The target is a bacterial anaerobic ribonucleoside-triphosphate reductase-activating protein, or possibly one domain of it: MNGKKESVSIAGVKKHTTVNGPGVRYTVFMQGCEHGCKGCHNPETHDPDGGKTIPVKELIDDILATKYIDGVTLSGGDPLLQADQCRDIAEALKSKGLNIWLYSGFTFDEVIEGKAGEAAREVLNFIDVMVDGRFVESLLSEGHIWRGSSNQRLIDVKKSLDAGKIISFDDEFVL

The starting binder is a nanobody (VHH) of 113 residues: EVQLVESGGGVVQPGGSLRLSCVASRILSDIPSMAWYRQTPGNQRDWLATIYSKGGTFYADSVKGRFTVSRDNAKNTVYLQMNSLRPEDTALYYCRDGIYDYWGQGTLVTVSS

The two are predicted to dock like this:
Amino acid sequence: MNGKKESVSIAGVKKHTTVNGPGVRYTVFMQGCEHGCKGCHNPETHDPDGGKTIPVKELIDDILATKYIDGVTLSGGDPLLQADQCRDIAEALKSKGLNIWLYSGFTFDEVIEGKAGEAAREVLNFIDVMVDGRFVESLLSEGHIWRGSSNQRLIDVKKSLDAGKIISFDDEFVL
Amino acid sequence: EVQLVESGGGVVQPGGSLRLSCVASRILSDIPSMAWYRQTPGNQRDWLATIYSKGGTFYADSVKGRFTVSRDNAKNTVYLQMNSLRPEDTALYYCRDGIYDYWGQGTLVTVSS
Repeated sequence: MNGKKESVSIAGVKKHTTVNGPGVRYTVFMQGCEHGCKGCHNPETHDPDGGKTIPVKELIDDILATKYIDGVTLSGGDPLLQADQCRDIAEALKSKGLNIWLYSGFTFDEVIEGKAGEAAREVLNFIDVMVDGRFVESLLSEGHIWRGSSNQRLIDVKKSLDAGKIISFDDEFVL
Repeated sequence: EVQLVESGGGVVQPGGSLRLSCVASRILSDIPSMAWYRQTPGNQRDWLATIYSKGGTFYADSVKGRFTVSRDNAKNTVYLQMNSLRPEDTALYYCRDGIYDYWGQGTLVTVSS
């Protein structure tokens, strides 16, 4: 696996959370964001030098040692700014059967078209659901599960890749 | 390591067609996605199309409707059918393993009268 000794910059992790996807999640807050969204929920994650750097293997091992989680959420600033690390993390976790959600300011379309780089396109192969789109404060979404603003979408990534078109993740009341 | 060998390039007239092939050295059904790119001298490689293991396809706007990507898992081969070729399609064409950044050597397509 390429990059298995590389390090990742994170702001932190939250174990056993319920607000970043379905069930009980291990949530990783990746450091660094270039989107500059006004009113962002994680402004402390925007400075690429503001986090701590740890080995990718250490993060993976910590996730796999954490009991009673239904899945992992990659969030923070924008995980796709560290797309090589994201890919390696997601691949390793998916091989162990974990459910993986990704929050990103890039849209699914932008990622497919290579606008977030080649590694970001590769990440999609290991993600179950992507919450895509930049947070827009004027579109603040109250009452919508898992979205910060109404322009963001819940995308069933595997179904979308299989079909060659965007397929929404069914959250039964909003989509 | 994956080795990829492109073939099928050549010289065609505007409006003509070509089918490019990309043969992979390992089982194609184990490769989640394969993509086609092209490059002119002095420029970055341009993404053209991606095909996923279950058959989903995505295309760049510049080739949508003219190019079709397909795969034959039994032959470990991905194809790019290029129709209605234009002089601006002249380029070196590459296939790529979508996960591990493995590239072929390229096959040259020249569209000229």

The site is mostly helical, with nonpolar Phe108, Ile112 and Leu161 alongside charged Glu118, Arg121 and Glu122. The binder starts with CDR2 against the nonpolar group, CDR3 near Glu122 and Asn125, and its framework residues Tyr37 and Trp47 against Glu118 and Ile112, respectively. Numbering is sequential along each chain, with no antibody scheme. All structures and effects here come from computation, and none from experiment.

Trial 1 makes I99L and D101N in CDR3. Ile99 packs on the target's Asn125 and Phe126, while Asp101 has no steady contact. On this prediction, the pair would make binding weaker. Asn101 gains a hydrogen bond to the target's Glu122, but Leu99 only grazes Glu91. The binder also loses the salt bridge from Arg96 to Glu122 and the hydrogen bond from Tyr100 to Glu91, which probably outweighs the gain. Neither substitution is kept.

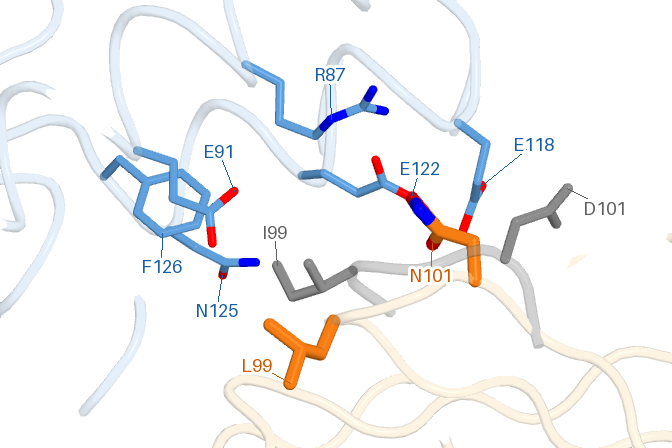
I99L and D101N near Glu91, Glu122, Asn125 and Phe126, with old side chains gray, new ones orange and target residues blue. Here and below, any dashes link polar atoms that lie close in one sampled model; the text goes by what most predictions agree on, which may be fewer bonds.

Trial 2 makes Y52F, S53P and T57D in CDR2. Tyr52 packs on the target's Leu161, Ser53 has no steady contact, and Thr57 brushes Gly164. If these are introduced, predicted binding improves greatly. Phe52 packs on the target's Ile112 and Arg121 as well as Leu161, Pro53 meets Asn125, and Asp57 stays marginal. The binder's Ser33 gains hydrogen bonds to Glu122, and its Thr50 to the backbone of Ile112, while Lys54 and Gly56 let go of Asp162. A ring without a hydroxyl may settle better into the nonpolar patch, and proline may stiffen the loop, but their shares cannot be separated. All three are carried forward.

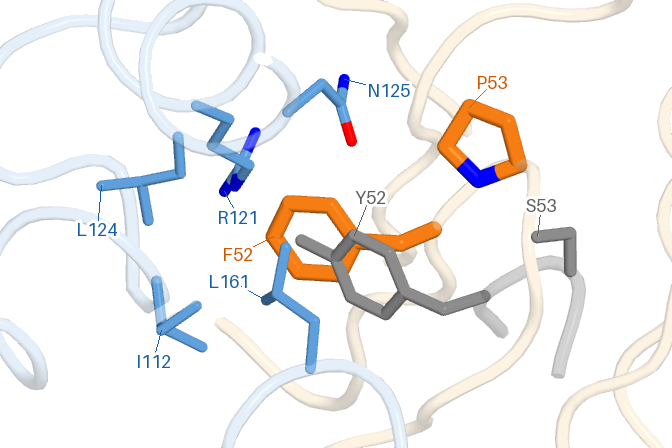
Y52F and S53P with the target's Ile112, Arg121, Leu124, Asn125 and Leu161.

Trial 3 makes F58R in CDR2 and D97L in CDR3. Phe58 lies against the target's Phe108, Ile112, Leu161, Gly164 and Lys165, and Asp97 just reaches Glu118. With both in place, predicted binding is much weaker than for the best design so far. No reliable pose emerges. Placing a charge in a nonpolar pocket is a plausible cause, though D97L may contribute.

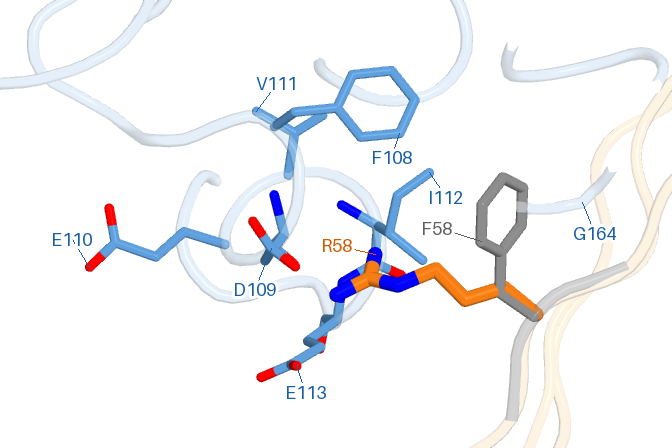
F58R overlaid on the earlier pose, near the target's Phe108, Ile112 and Gly164.

Trial 4 makes F58I alone, replacing the same ring between the target's Phe108, Ile112 and Leu161. Placed in the best design so far, it shifts predicted binding sharply for the worse. The complex cannot be modelled with confidence. Isoleucine is nonpolar but smaller and branched, so the pocket seems to need shape as well as hydrophobicity.

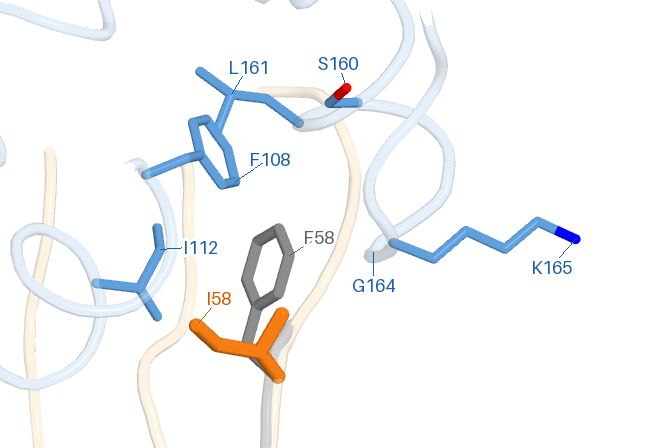
F58I overlaid on the earlier pose, among the target's Phe108, Ile112 and Leu161.

Trial 5 makes F58Y, adding a hydroxyl to that ring. Computed against the target, it falls far below the best design so far, again without a dependable pose. The hydroxyl may lack room or a polar partner. All the replacements at this position are consistent with a snug fit around phenylalanine, and Phe58 stays.

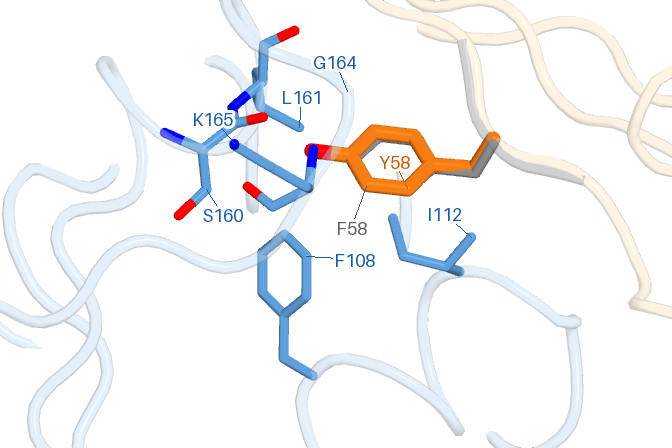
F58Y overlaid on the earlier pose, near the target's Phe108, Leu161 and Gly164.

Trial 6 makes F52G, where the binder's ring rests on the target's Ile112, Arg121 and Leu161. On this prediction, it would make binding much weaker. The binder finds no convincing placement. Glycine presumably leaves the nonpolar surface uncovered and loosens CDR2.

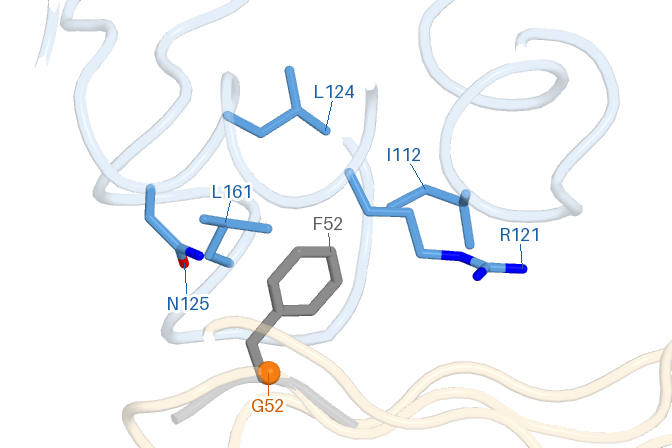
F52G overlaid on the earlier pose, with the target's Ile112, Arg121 and Leu161.

Trial 7 makes D101Q, at a CDR3 position with no steady target contact. If it is introduced, binding is expected to weaken greatly. The pose becomes uncertain, which the contacts do not explain. Asp101 might help hold the shape of CDR3, perhaps through its charge.

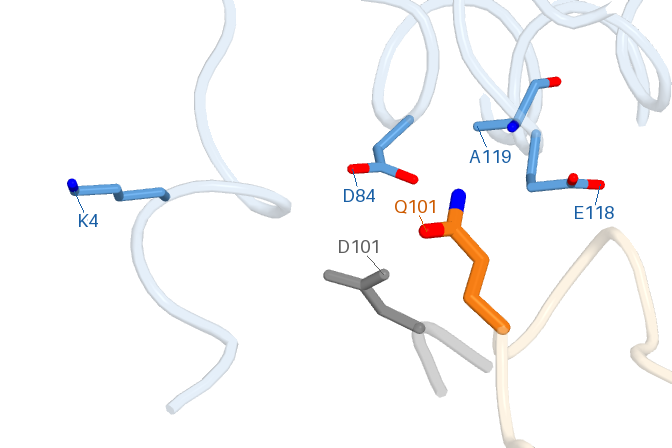
D101Q with the target's Lys4, Asp84, Glu118 and Ala119.

Trial 8 makes G55M in CDR2, where the glycine skims the target's Leu161. With it in place, modelled binding is far weaker than for the best design so far, and no pose is trustworthy. Glycine permits backbone angles that other residues resist, so methionine may distort the turn or crowd the target.

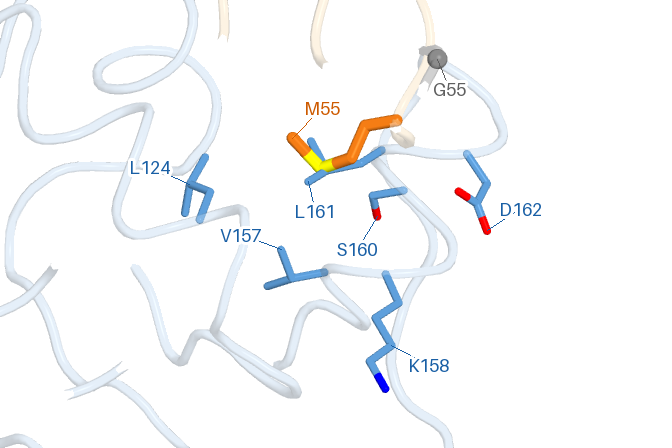
G55M overlaid on the earlier pose, near the target's Lys158, Leu161 and Asp162.

Trial 9 makes G56H and I99Y. Gly56 now forms a backbone hydrogen bond with the target's Leu161, and Ile99 lightly touches Glu122. Together they move predicted binding in a strongly unfavorable direction. No settled pose is found. Histidine could disturb the close backbone approach, but the bulkier tyrosine could also be responsible.

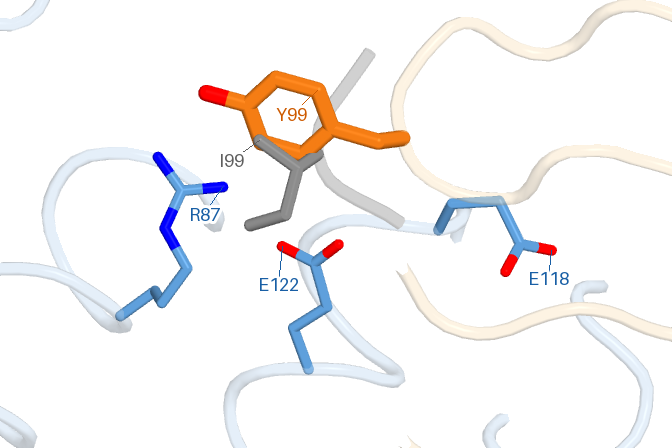
I99Y with the target's Arg87, Glu118 and Glu122.

Trial 10 makes A35D, F52I and D97Y, one in each CDR. Ala35 grazes the target's Glu118 and Arg121, Phe52 packs on Ile112, Arg121 and Leu161, and Asp97 grazes Glu118. The calculation places this variant far below the best design so far. The binder moves to a different site, where Asp35 forms a salt bridge with the target's Lys15 but sits near the like-charged Asp62. Ile52 packs on the target's Glu58 and Asp62, and Tyr97 has no steady partner. Losing the ring and adding an acid beside Glu118 could each disfavor the original site.

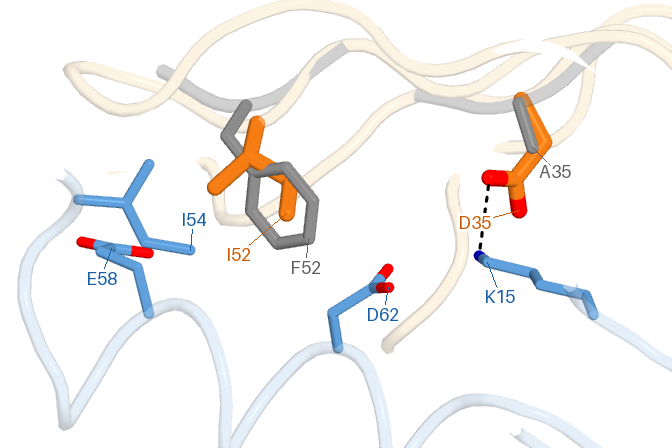
F52I and A35D near the target's Lys15, Glu58 and Asp62, with the old binder overlaid on the new pose.

Trial 11 makes G98T in CDR3. Gly98 passes close to the target's Arg87, Glu118, Ala119 and Glu122. On this prediction, the substitution would make binding far weaker. The model offers no firm pose. There may be too little room for a branched side chain here, or the loop may need glycine's flexibility.

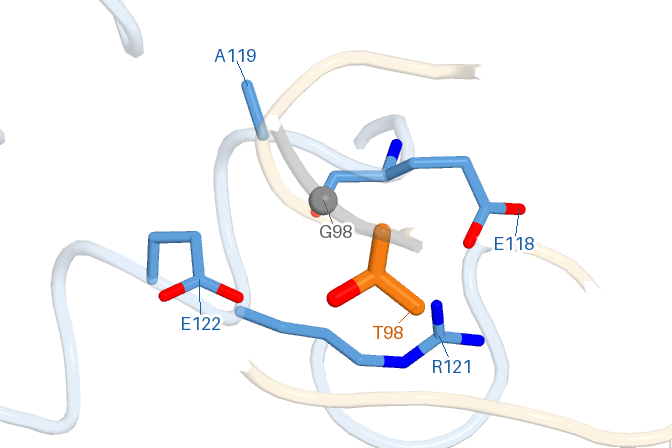
G98T overlaid on the earlier pose, beside the target's Glu118, Ala119 and Glu122.

Trial 12 makes P53S and I99Q. Pro53 packs on the target's Asn125, and Ile99 brushes Glu122. If both are introduced, predicted binding weakens. Ser53 hydrogen-bonds to Asn125, and Gln99 only skims Arg87 and Glu122. The binder's Ser33 loses its hydrogen bonds to Glu122, and its Asp97 comes near that same acid. The lost bonds and added repulsion may explain the decline, though neither substitution is tested alone. Pro53 and Ile99 stay.

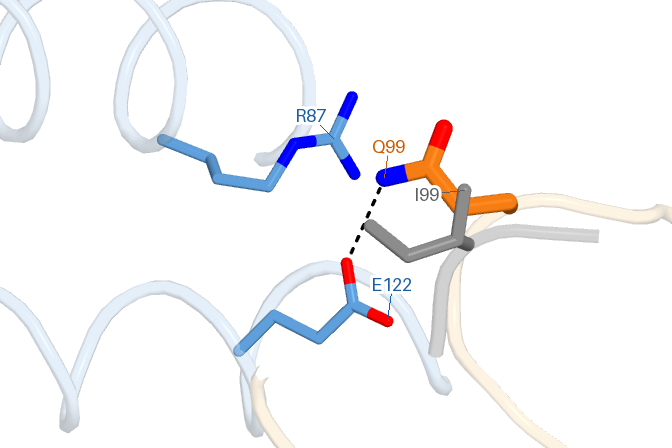
I99Q with the target's Arg87 and Glu122.

Trial 13 makes L28I and S33T in CDR1. Leu28 has no steady contact, while Ser33 hydrogen-bonds to the target's Glu122 through both backbone and side chain. With the pair in place, predicted binding is stronger than for the best design so far. Thr33 keeps those bonds, adds one to Asn125 and packs on Arg121, while Ile28 remains off the interface. Threonine is the likelier contributor, since it retains the hydroxyl and adds a methyl for packing, but it is not isolated. Both are carried forward.

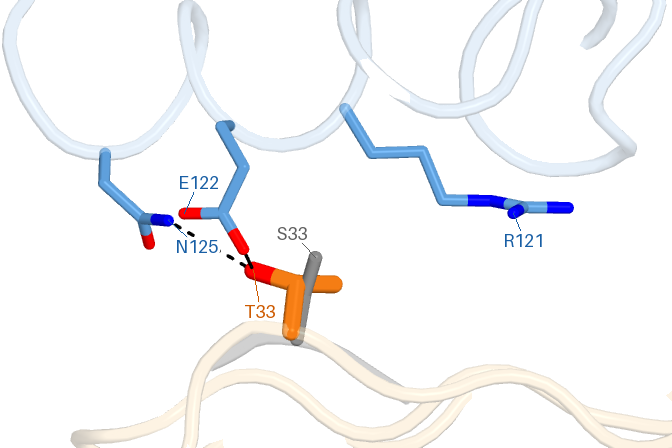
S33T with the target's Arg121, Glu122 and Asn125.

Trial 14 makes R96N and I99E in CDR3. Arg96 packs on the target's Glu118, and Ile99 has a glancing contact with Glu122. Placed in the best design so far, they shift computed binding very unfavorably, leaving no credible pose. Removing a positive charge and adding a negative one probably sets the loop against these glutamates.

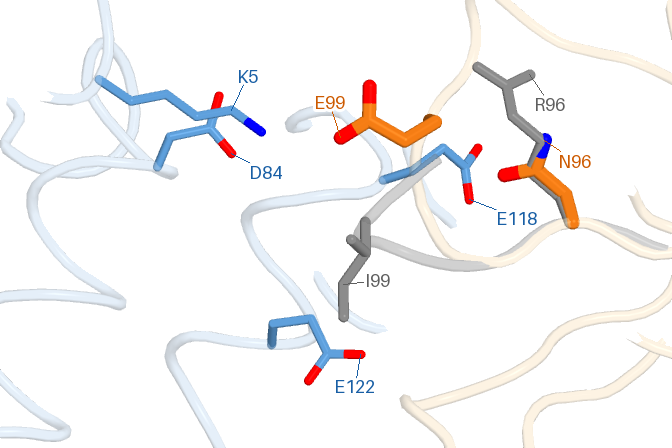
I99E and R96N overlaid on the earlier pose, near the target's Glu118 and Glu122.

Trial 15 makes D57A in CDR2, where the aspartate only grazes the target's Gly164. The prediction ranks it above the best design so far. Ala57 makes the same faint contact, so the contacts do not account for the gain. Shedding an unpaired charge at the edge of the interface may help. D57A is carried forward.

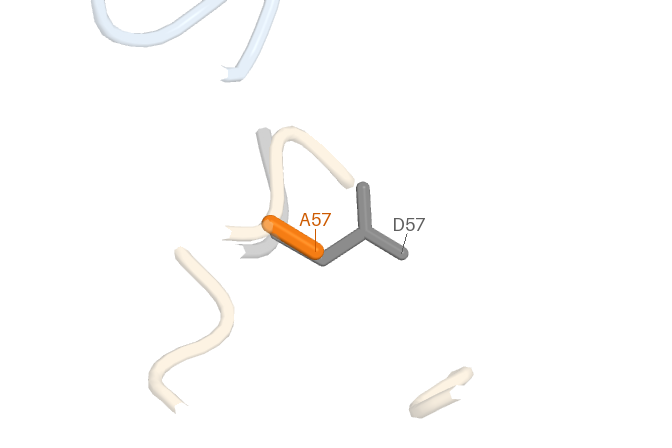
D57A, with no target residue close enough to be drawn.

Trial 16 makes T33Y. Thr33 packs on the target's Arg121 and hydrogen-bonds to Glu122 and Asn125. On this prediction, tyrosine would make binding much weaker. Tyr33 packs on Arg121 and Glu122 and hydrogen-bonds to Glu118, but threonine's bonds are gone. The binder's Tyr37 loses its hold on Glu118, and Phe52 leaves Leu124. New links from the binder's Pro32 to Asn125 and Arg96 to Glu118 apparently fail to compensate. The ring seems too large for a space that suits serine or threonine, and Thr33 stays.

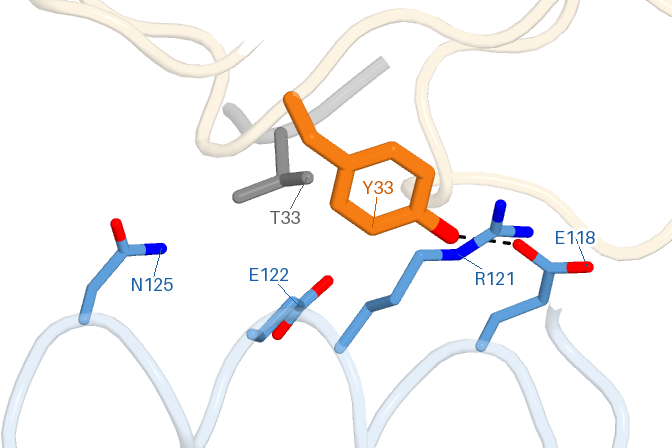
T33Y with the target's Glu118, Arg121, Glu122 and Asn125.

The best design overall comes from trial 15 and carries L28I, S33T, Y52F, S53P and T57A relative to the start. Its predicted binding is far stronger, and its interface is modelled with confidence: EVQLVESGGGVVQPGGSLRLSCVASRIISDIPTMAWYRQTPGNQRDWLATIFPKGGAFYADSVKGRFTVSRDNAKNTVYLQMNSLRPEDTALYYCRDGIYDYWGQGTLVTVSS

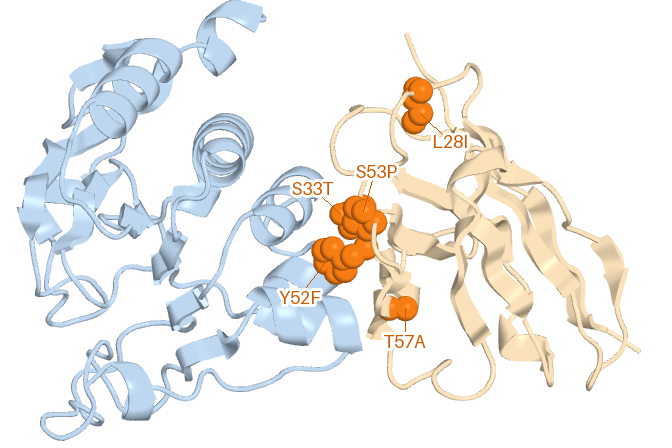
The final complex, with the target pale blue, the binder pale orange and side chains that differ from the start as orange spheres.

For this target, the predictions favor phenylalanine at binder positions 52 and 58, covering the nonpolar surface formed by the target's Phe108, Ile112, Leu124 and Leu161. Position 58 tolerates neither isoleucine nor tyrosine. Beside that patch, they favor a small hydroxyl-bearing residue at binder position 33, with threonine reaching the target's Arg121, Glu122 and Asn125. The favored design also has Pro53 against Asn125 and Arg96 against Glu118, though neither is tested alone. Its Tyr37 and Thr50 hydrogen-bond to the target's Arg121, and its Trp47 packs on Ile112, but these positions are never varied.

Elsewhere on the binder, the predictions favor alanine over aspartate at 57, keeping Asp101, and keeping glycine at 55, 98 and, less certainly, 56. They argue against bulk at 33 and, on the evidence of combined substitutions, against extra negative charge facing the target's Glu118 and Glu122.